# Designing a minibinder for a regulator of ribonuclease activity B domain-containing protein

The starting design is a 92-residue minibinder that rests its first and third helices against its target, a regulator of ribonuclease activity B domain-containing protein.

Target sequence, possibly one domain of the protein: MIEYLMVFPQRDDAEAVADELREDDLAQVRVVRDALAGEDDSEDHDWAVHVRVDTIEDPSSAPARALSDRFEAMATERGGWLDADPSAAG

Starting binder: SNFFASFIAKLQLDKNIRILEQLAKKLLAEAIELAKKHPKIGEYIKDADELVKEFKELRKSNLSFSEKKKTFRKLVRKYSRVVKKIEKELAQ

Structure prediction before any mutation:
Amino acid sequence: MIEYLMVFPQRDDAEAVADELREDDLAQVRVVRDALAGEDDSEDHDWAVHVRVDTIEDPSSAPARALSDRFEAMATERGGWLDADPSAAG
Amino acid sequence: SNFFASFIAKLQLDKNIRILEQLAKKLLAEAIELAKKHPKIGEYIKDADELVKEFKELRKSNLSFSEKKKTFRKLVRKYSRVVKKIEKELAQ
């Protein structure tokens, strides 16, 4: 299993990406709030799209790299980015 | 293994900074062109130019990973606000 994290300043952009991905049957997709470490609740926070792919085990494989490229493009098209540490989303 | 995860995270952050610097440059060029027909968009040209400079300075900085990532996230929020405001003006 591998996980990907796309991060967006705007919730609407995160939700739009998540909706597109849910149509694919490829992965389990969640939108979660992603706050900066050490920031209080009064500041703006980002929104993360968690993508879990159970059918791929090797993150360096060609399928995993293709998904990484796809998600990076999806994120940057909507003003976000692909994060390298999916566990940091919590 | 924590060394490898940390190394990969640093490489991805540096890549993300370069991507957003290029997006900010495109935003500046587009804002200049759009302002010709939509004068209110001209209000955001200075903000776009500042973003280009700020992402470039971040790319060249010697900040720690944590400081770079925190600054990067703040700059992307500023970029996103500018993009959203331009889109709102174009929808009118």
């Amino acid at each position: 299993m591998i996980e990907y994290l796309m991060v967006f300043p705007q919730r609407d952009d995160a939700e739009a990406v998540a909706d597109e991905l849910r149509e694919d049957d490829l992965a389990q997709v969640r939108v979660v709030r992603d706050a900066l470490a050490g920031e209080d609740d009064s500041e703006d926070h980002d929104w993360a799209v968690h993508v879990r792919v159970d059918t791929i085990e090797d993150p360096s494989s060609a399928p995993a790299r293709a998904l990484s490229d796809r998600f990076e493009a999806m994120a940057t098209e909507r003003g976000g980015w692909l994060d390298a540490d999916p566990s940091a989303a919590g | 293994s924590n060394f490898f995860a940390s190394f990969i995270a640093k490489l991805q952050l540096d890549k993300n900074i370069r991507i957003l610097e290029q997006l900010a440059k495109k935003l500046l060029a587009e804002a200049i062109e759009l302002a010709k027909k939509h004068p209110k968009i001209g209000e955001y040209i200075k903000d776009a130019d500042e973003l280009v400079k700020e992402f470039k300075e971040l790319r060249k900085s010697n900040l720690s990973f944590s400081e770079k990532k925190k600054t990067f996230r703040k700059l992307v929020r500023k970029y996103s606000r500018v993009v959203k405001k331009i889109e709102k003006e174009l929808a009118q």

Binder helix 1 lies along target E72, T76 and the loop from W81 to A84. Helix 3 covers target P9 and W81 and pairs its lysines and arginines with nearby aspartates. All structures and outcomes here are computed by structure prediction, and no binding has been measured.

Each mutant is compared with the parent sequence, the best design up to that point. Edits always refer to binder residues.

## Charged side chains on helices 1 and 3

What does K15R do in helix 1?

Prediction: Modelled affinity is essentially unchanged, and the parent sequence stays. Lysine and arginine each form a salt bridge with target E72, so either positive group seems to serve.

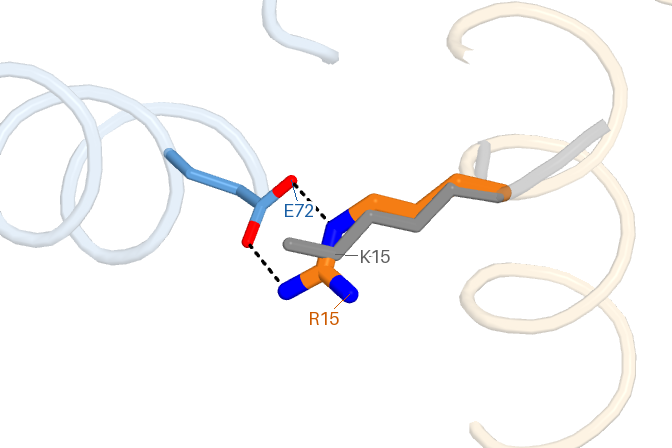
K15R beside target E72, with the old side chain gray, the new one orange and target residues blue. Dashes in these pictures mark polar contacts in a single prediction; a bond that most other predictions lack is treated as absent in the text.

How does K84L in helix 3 fare?

Prediction: The edit is predicted to impair binding and is dropped. Leucine lies against target Q10 but gives up the lysine's salt bridge to target D13. A nonpolar contact appears to be a poor exchange for that charge pair.

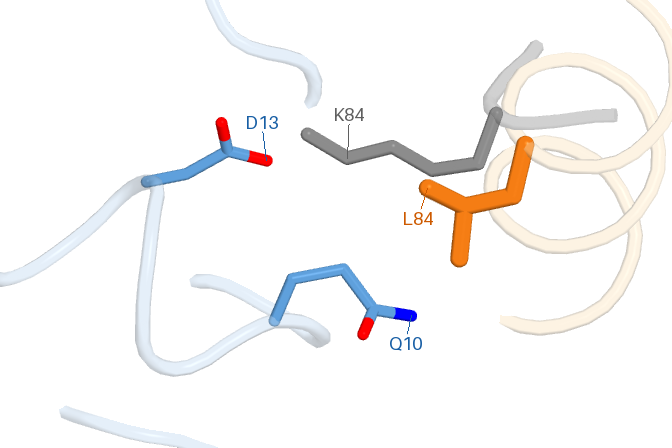
K84L with target Q10 and D13.

What about K84N at the same position?

Prediction: Computed affinity falls sharply, and the mutant cannot be placed reliably on the target. Asparagine is polar but short and neutral, which suggests that polarity alone cannot replace a charge reaching target D13.

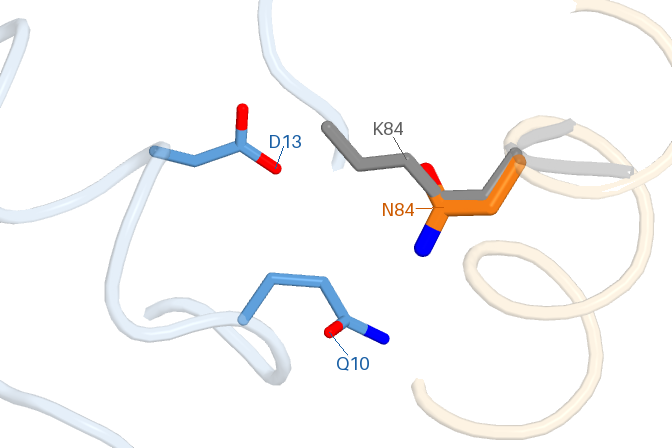
K84N laid onto the parent pose, near target Q10 and D13.

What follows from R81A, one turn back along helix 3?

Prediction: It is predicted to be very damaging, leaving the binding mode uncertain. Binder R81 has no consistent target partner, so the contacts do not explain this loss.

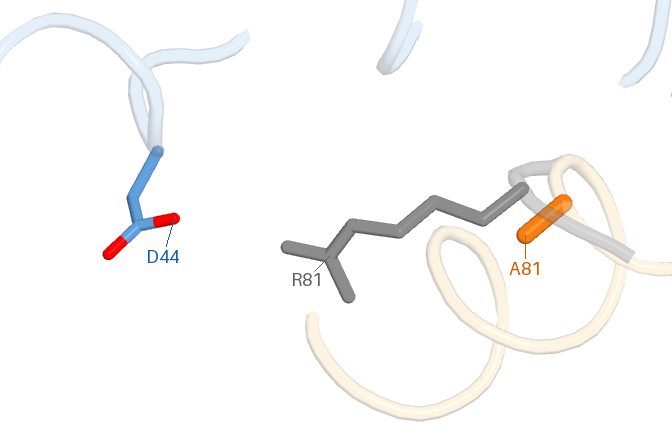
R81A shown with target D44.

What happens with A5M/K84R, one edit in each of these helices?

Prediction: The pair is predicted to improve binding and enters the parent sequence. Binder R84 keeps the salt bridge to target D13, adds one to target D12 and rests against target Q10. Binder M5 only grazes target A84, where alanine made no lasting contact. Arginine's broad charged tip plausibly suits the adjacent aspartates, but neither edit is tested alone, so the gain belongs to the pair.

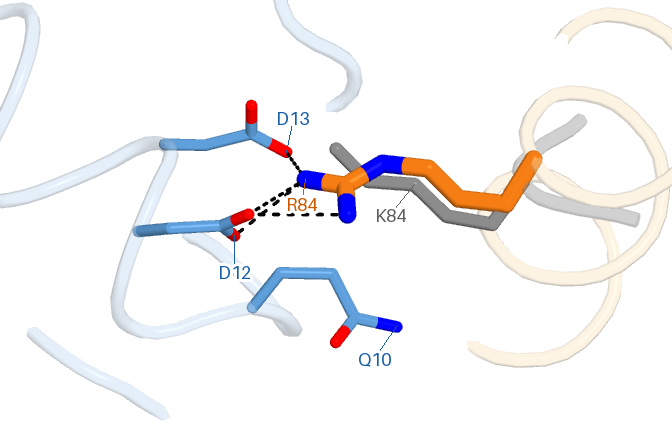
K84R with target Q10, D12 and D13.

## Around target E72 and the W81 loop

How does the design respond to Q12S/F72I, in helices 1 and 3?

Prediction: Expected affinity drops steeply, and no dependable complex emerges. In the parent sequence, Q12 hydrogen-bonds to the backbone of target L82 and touches target A84, while binder F72 leans on target W81. Serine may be too short and isoleucine lacks the aromatic face, but their effects cannot be separated here.

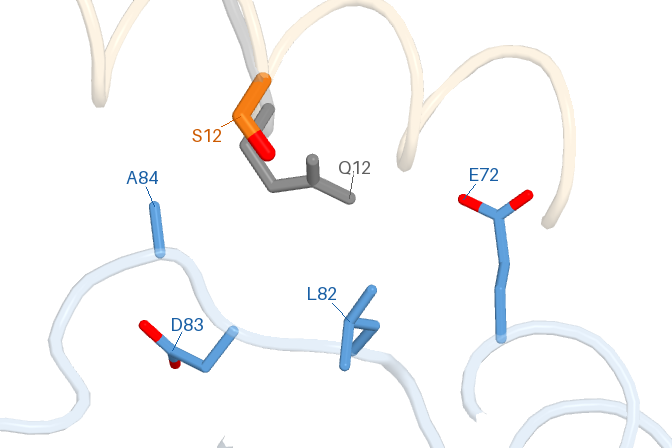
Q12S laid onto the parent pose, with target E72, L82, D83 and A84.

What does K15R do now that the parent sequence carries A5M/K84R?

Prediction: It is again predicted to be tolerated, and is not adopted. Arginine keeps the salt bridge with target E72 and also lies against that side chain, while binder L23 loses its contact with target T76. These small changes may offset each other.

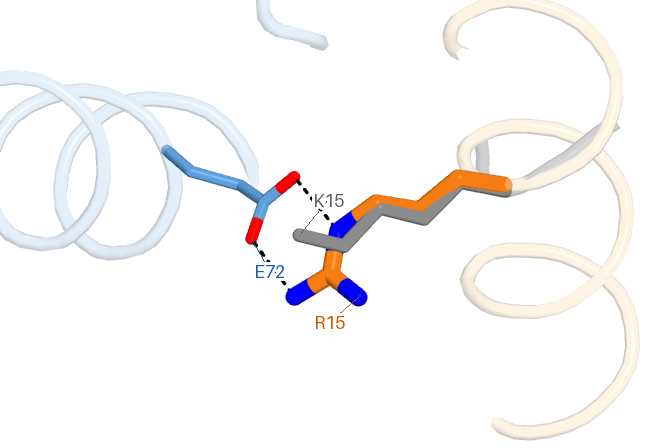
K15R beside target E72.

What is the effect of K69N in helix 3?

Prediction: It is predicted to impair binding severely. The salt bridge to target D83 disappears, asparagine finds no regular partner, and the binder shifts. Binder F4, M5 and Q12 gain contacts with target S60, P59 and L82, respectively. However, binder R73 loses target D46 and W81, and binder L23 leaves target T76. The lysine's charge pair probably helps hold the whole interface in register.

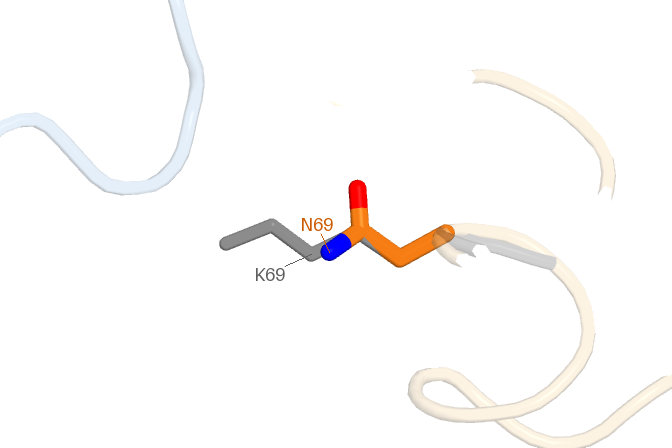
K69N, with the parent binder laid onto the mutant's pose.

## Helix 3 and its partners on helix 1

How does A9E/R84F fare?

Prediction: Modelled affinity falls a long way, and the binder's placement becomes unreliable. Phenylalanine cannot form the salt bridges that binder R84 makes with target D12 and D13. Glutamate replaces an alanine that just brushes target A84, bringing negative charge toward an acidic loop. Either edit could be responsible, though the earlier neutral replacements at position 84 also did poorly.

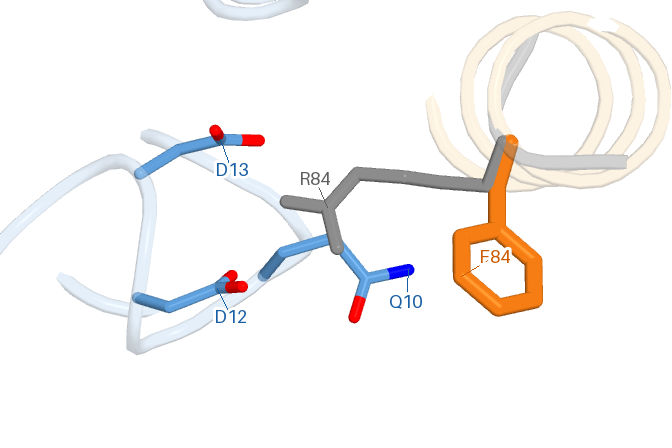
R84F laid onto the parent pose, with target Q10, D12 and D13.

What does F72Y do?

Prediction: It is predicted to be highly damaging, with no trustworthy arrangement of the two chains. Tyrosine adds only a hydroxyl to the ring that meets target W81. The site may lack room for that group, or a hydrogen-bond partner for it.

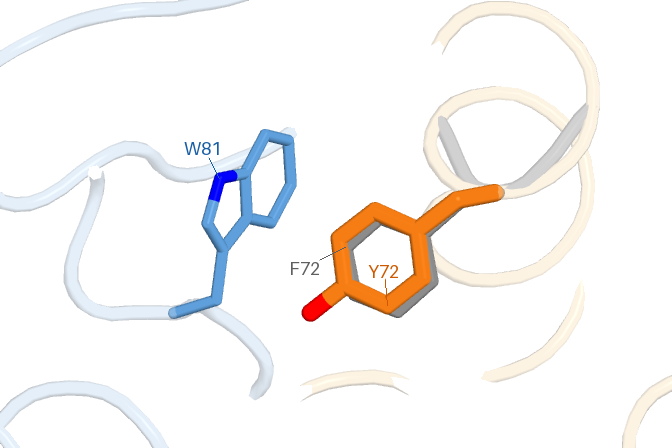
F72Y laid onto the parent pose, beside target W81.

What comes of N16T/V76Y?

Prediction: Computed affinity is much lower, and the model cannot dock the mutant with confidence. Binder N16 normally touches target W81 and hydrogen-bonds to the backbone of target L82, while binder V76 fits against target P9 and W81. Threonine may miss that hydrogen bond, tyrosine may crowd the valine's space, or both.

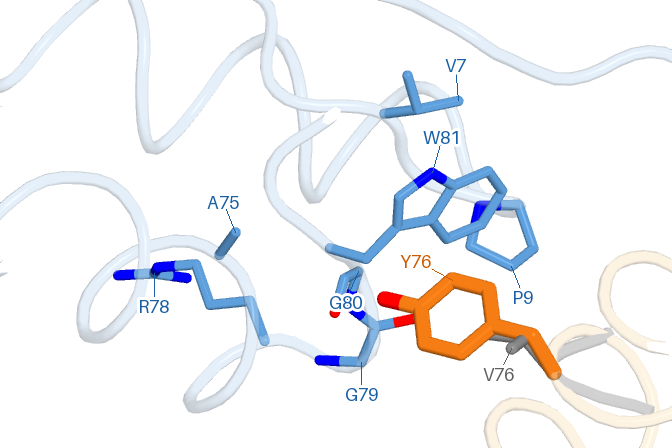
V76Y laid onto the parent pose, among target V7, P9, A75, R78, G79, G80 and W81.

How does the design take R73F?

Prediction: The edit is predicted to impair binding greatly, leaving the complex poorly defined. Binder R73 forms salt bridges with target D34 and D46 while lying against target W81. Phenylalanine might offer packing, but it has no charge for the aspartates, which likely accounts for the loss.

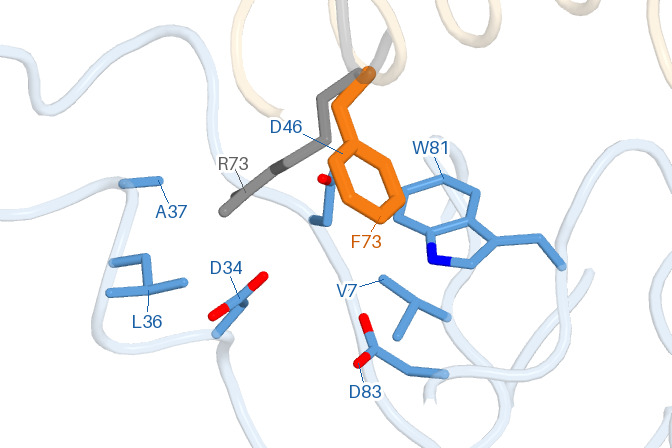
R73F laid onto the parent pose, among target V7, D34, L36, A37, D46, W81 and D83.

What happens with F72V?

Prediction: Expected affinity plunges, and no convincing binding mode remains. Valine is probably too small to cover target W81 as phenylalanine does. Together with F72Y, this suggests that the position needs both the ring's size and its nonpolar edge.

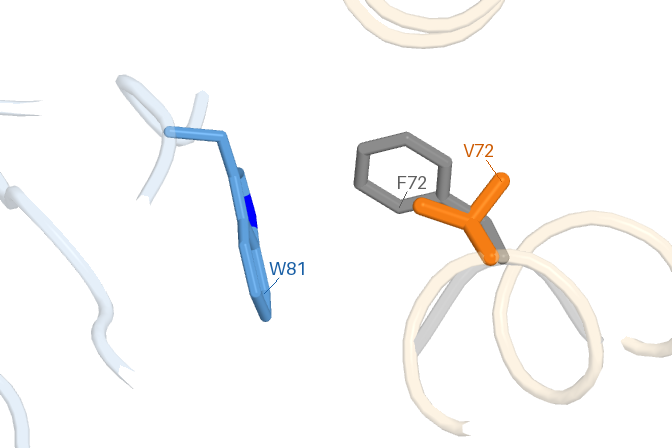
F72V laid onto the parent pose, beside target W81.

What is the effect of L23D/R77A?

Prediction: The pair is predicted to be severely damaging, and the binder's position is left in doubt. Alanine removes a side chain that lies against target P9 and D44 and forms a salt bridge with target D46. Aspartate puts a charge where binder L23 meets target T76. Both changes make the binder more negative against an acidic surface, but their separate costs are unknown.

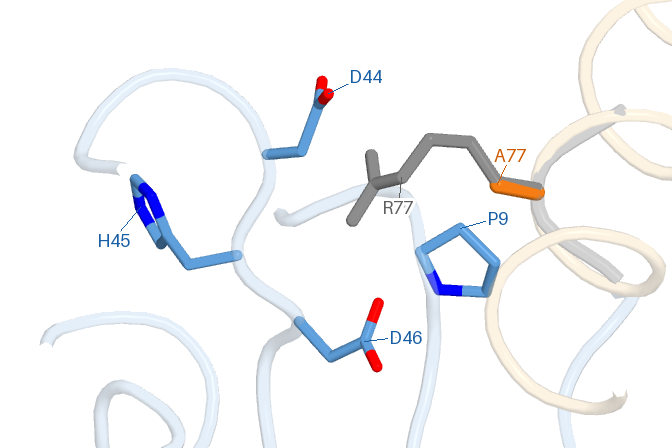
R77A laid onto the parent pose, with target P9, D44, H45 and D46.

## The target's glycine loop and the interface rim

What does Y79H do in helix 3?

Prediction: Modelled affinity rises, and Y79H joins A5M/K84R in the parent sequence. The tyrosine only skims target G79, and histidine makes no persistent target contact, so the contacts leave the gain unexplained.

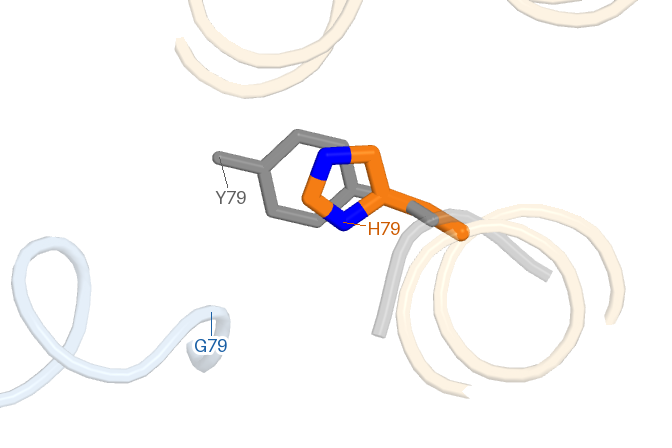
Y79H near target G79.

How does K70M, also in helix 3, fare?

Prediction: It is predicted to be tolerated, with no gain to carry forward. The lysine has only a glancing contact with target D40, and methionine has no settled partner. Unlike its neighbour K69, binder K70 seems to contribute little.

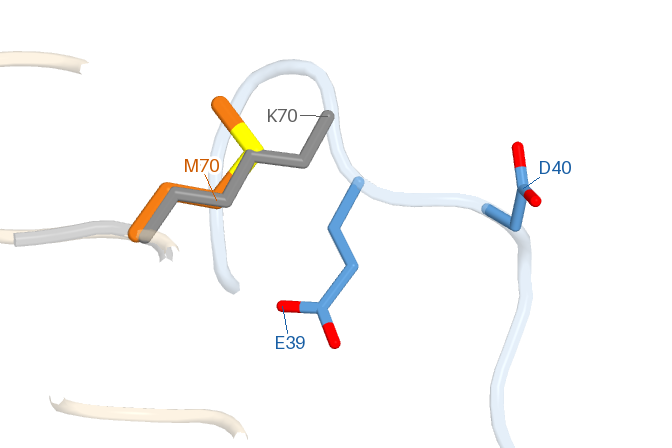
K70M with target E39 and D40.

What follows from L20Q in helix 1?

Prediction: The edit is predicted to be advantageous and is added to the parent sequence. Leucine scarcely reaches target G79 and G80, whereas glutamine hydrogen-bonds to the backbone of target G80. Glycines leave their backbone accessible, which plausibly makes an amide a better partner than a hydrocarbon.

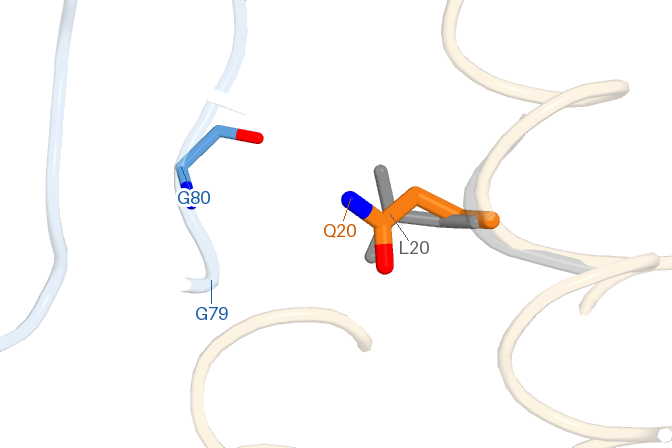
L20Q with target G79 and G80.

What does A9P do near the start of helix 1?

Prediction: Computed affinity holds about level, so alanine stays. Both side chains sit against target A84 and D85. Proline often disrupts helices, but here the preserved packing seems to be enough.

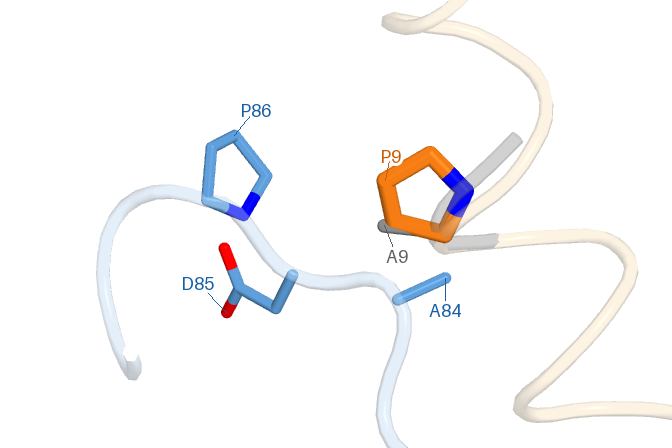
A9P with target A84, D85 and P86.

How does the design respond to L23V, farther along that helix?

Prediction: Expected affinity hardly moves, and leucine is retained. The shorter valine keeps only a faint contact with target T76, suggesting that close packing here is dispensable.

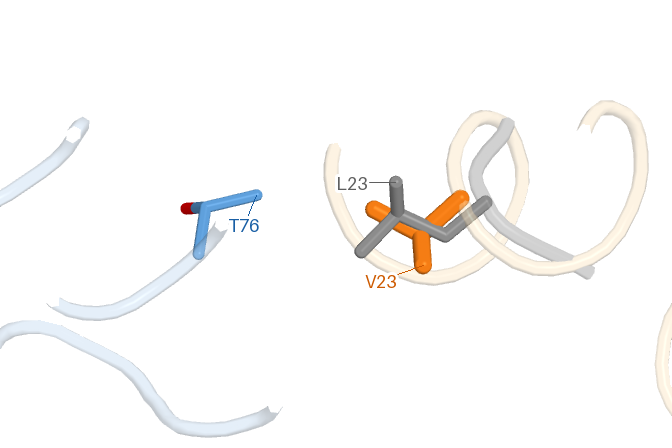
L23V beside target T76.

## The interface as a whole

The best design carries A5M/L20Q/Y79H/K84R. It is predicted to bind far better than the starting design, and its interface is modelled with confidence.

Final binder: SNFFMSFIAKLQLDKNIRIQEQLAKKLLAEAIELAKKHPKIGEYIKDADELVKEFKELRKSNLSFSEKKKTFRKLVRKHSRVVRKIEKELAQ

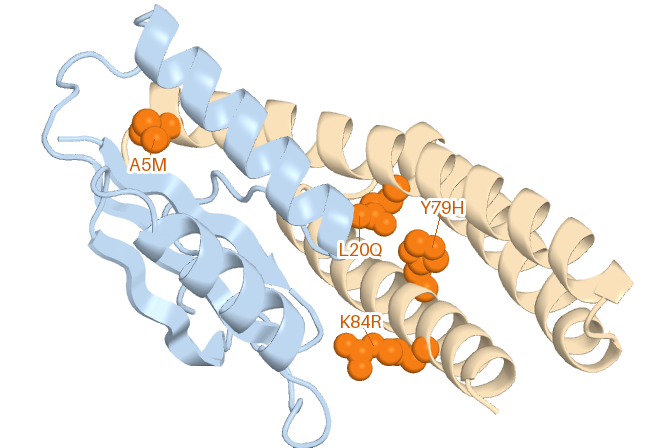
The final complex, with the target pale blue, the binder pale orange and the side chains changed by A5M/L20Q/Y79H/K84R as orange spheres.

The predictions favor a closely fitted nonpolar centre flanked by long, positive side chains. On binder helix 3, F72 covers target W81, and the compact V76 meets target P9 and W81. Around them, binder K69 pairs with target D83 and D85, binder R73 with target D46, binder R77 with target D44 and D46, and binder R84 with target D12 and D13.

On helix 1, they favor amides that can reach exposed backbone, with binder N16 bonding to target L82 and binder Q20 to target G80. Binder Q12 and either lysine or arginine at position 15 engage target E72. The evidence for binder Q12, N16, V76 and R77 is less direct, since each is changed only alongside another edit.

Binder positions 9, 23 and 70 allow some variation, accepting proline, valine and methionine, respectively. The predictions argue against neutral replacements at binder positions 69, 73 and 84, and against shrinking F72 or adding a hydroxyl to it. They also favor keeping binder R81, even though it has no consistent contact with the target.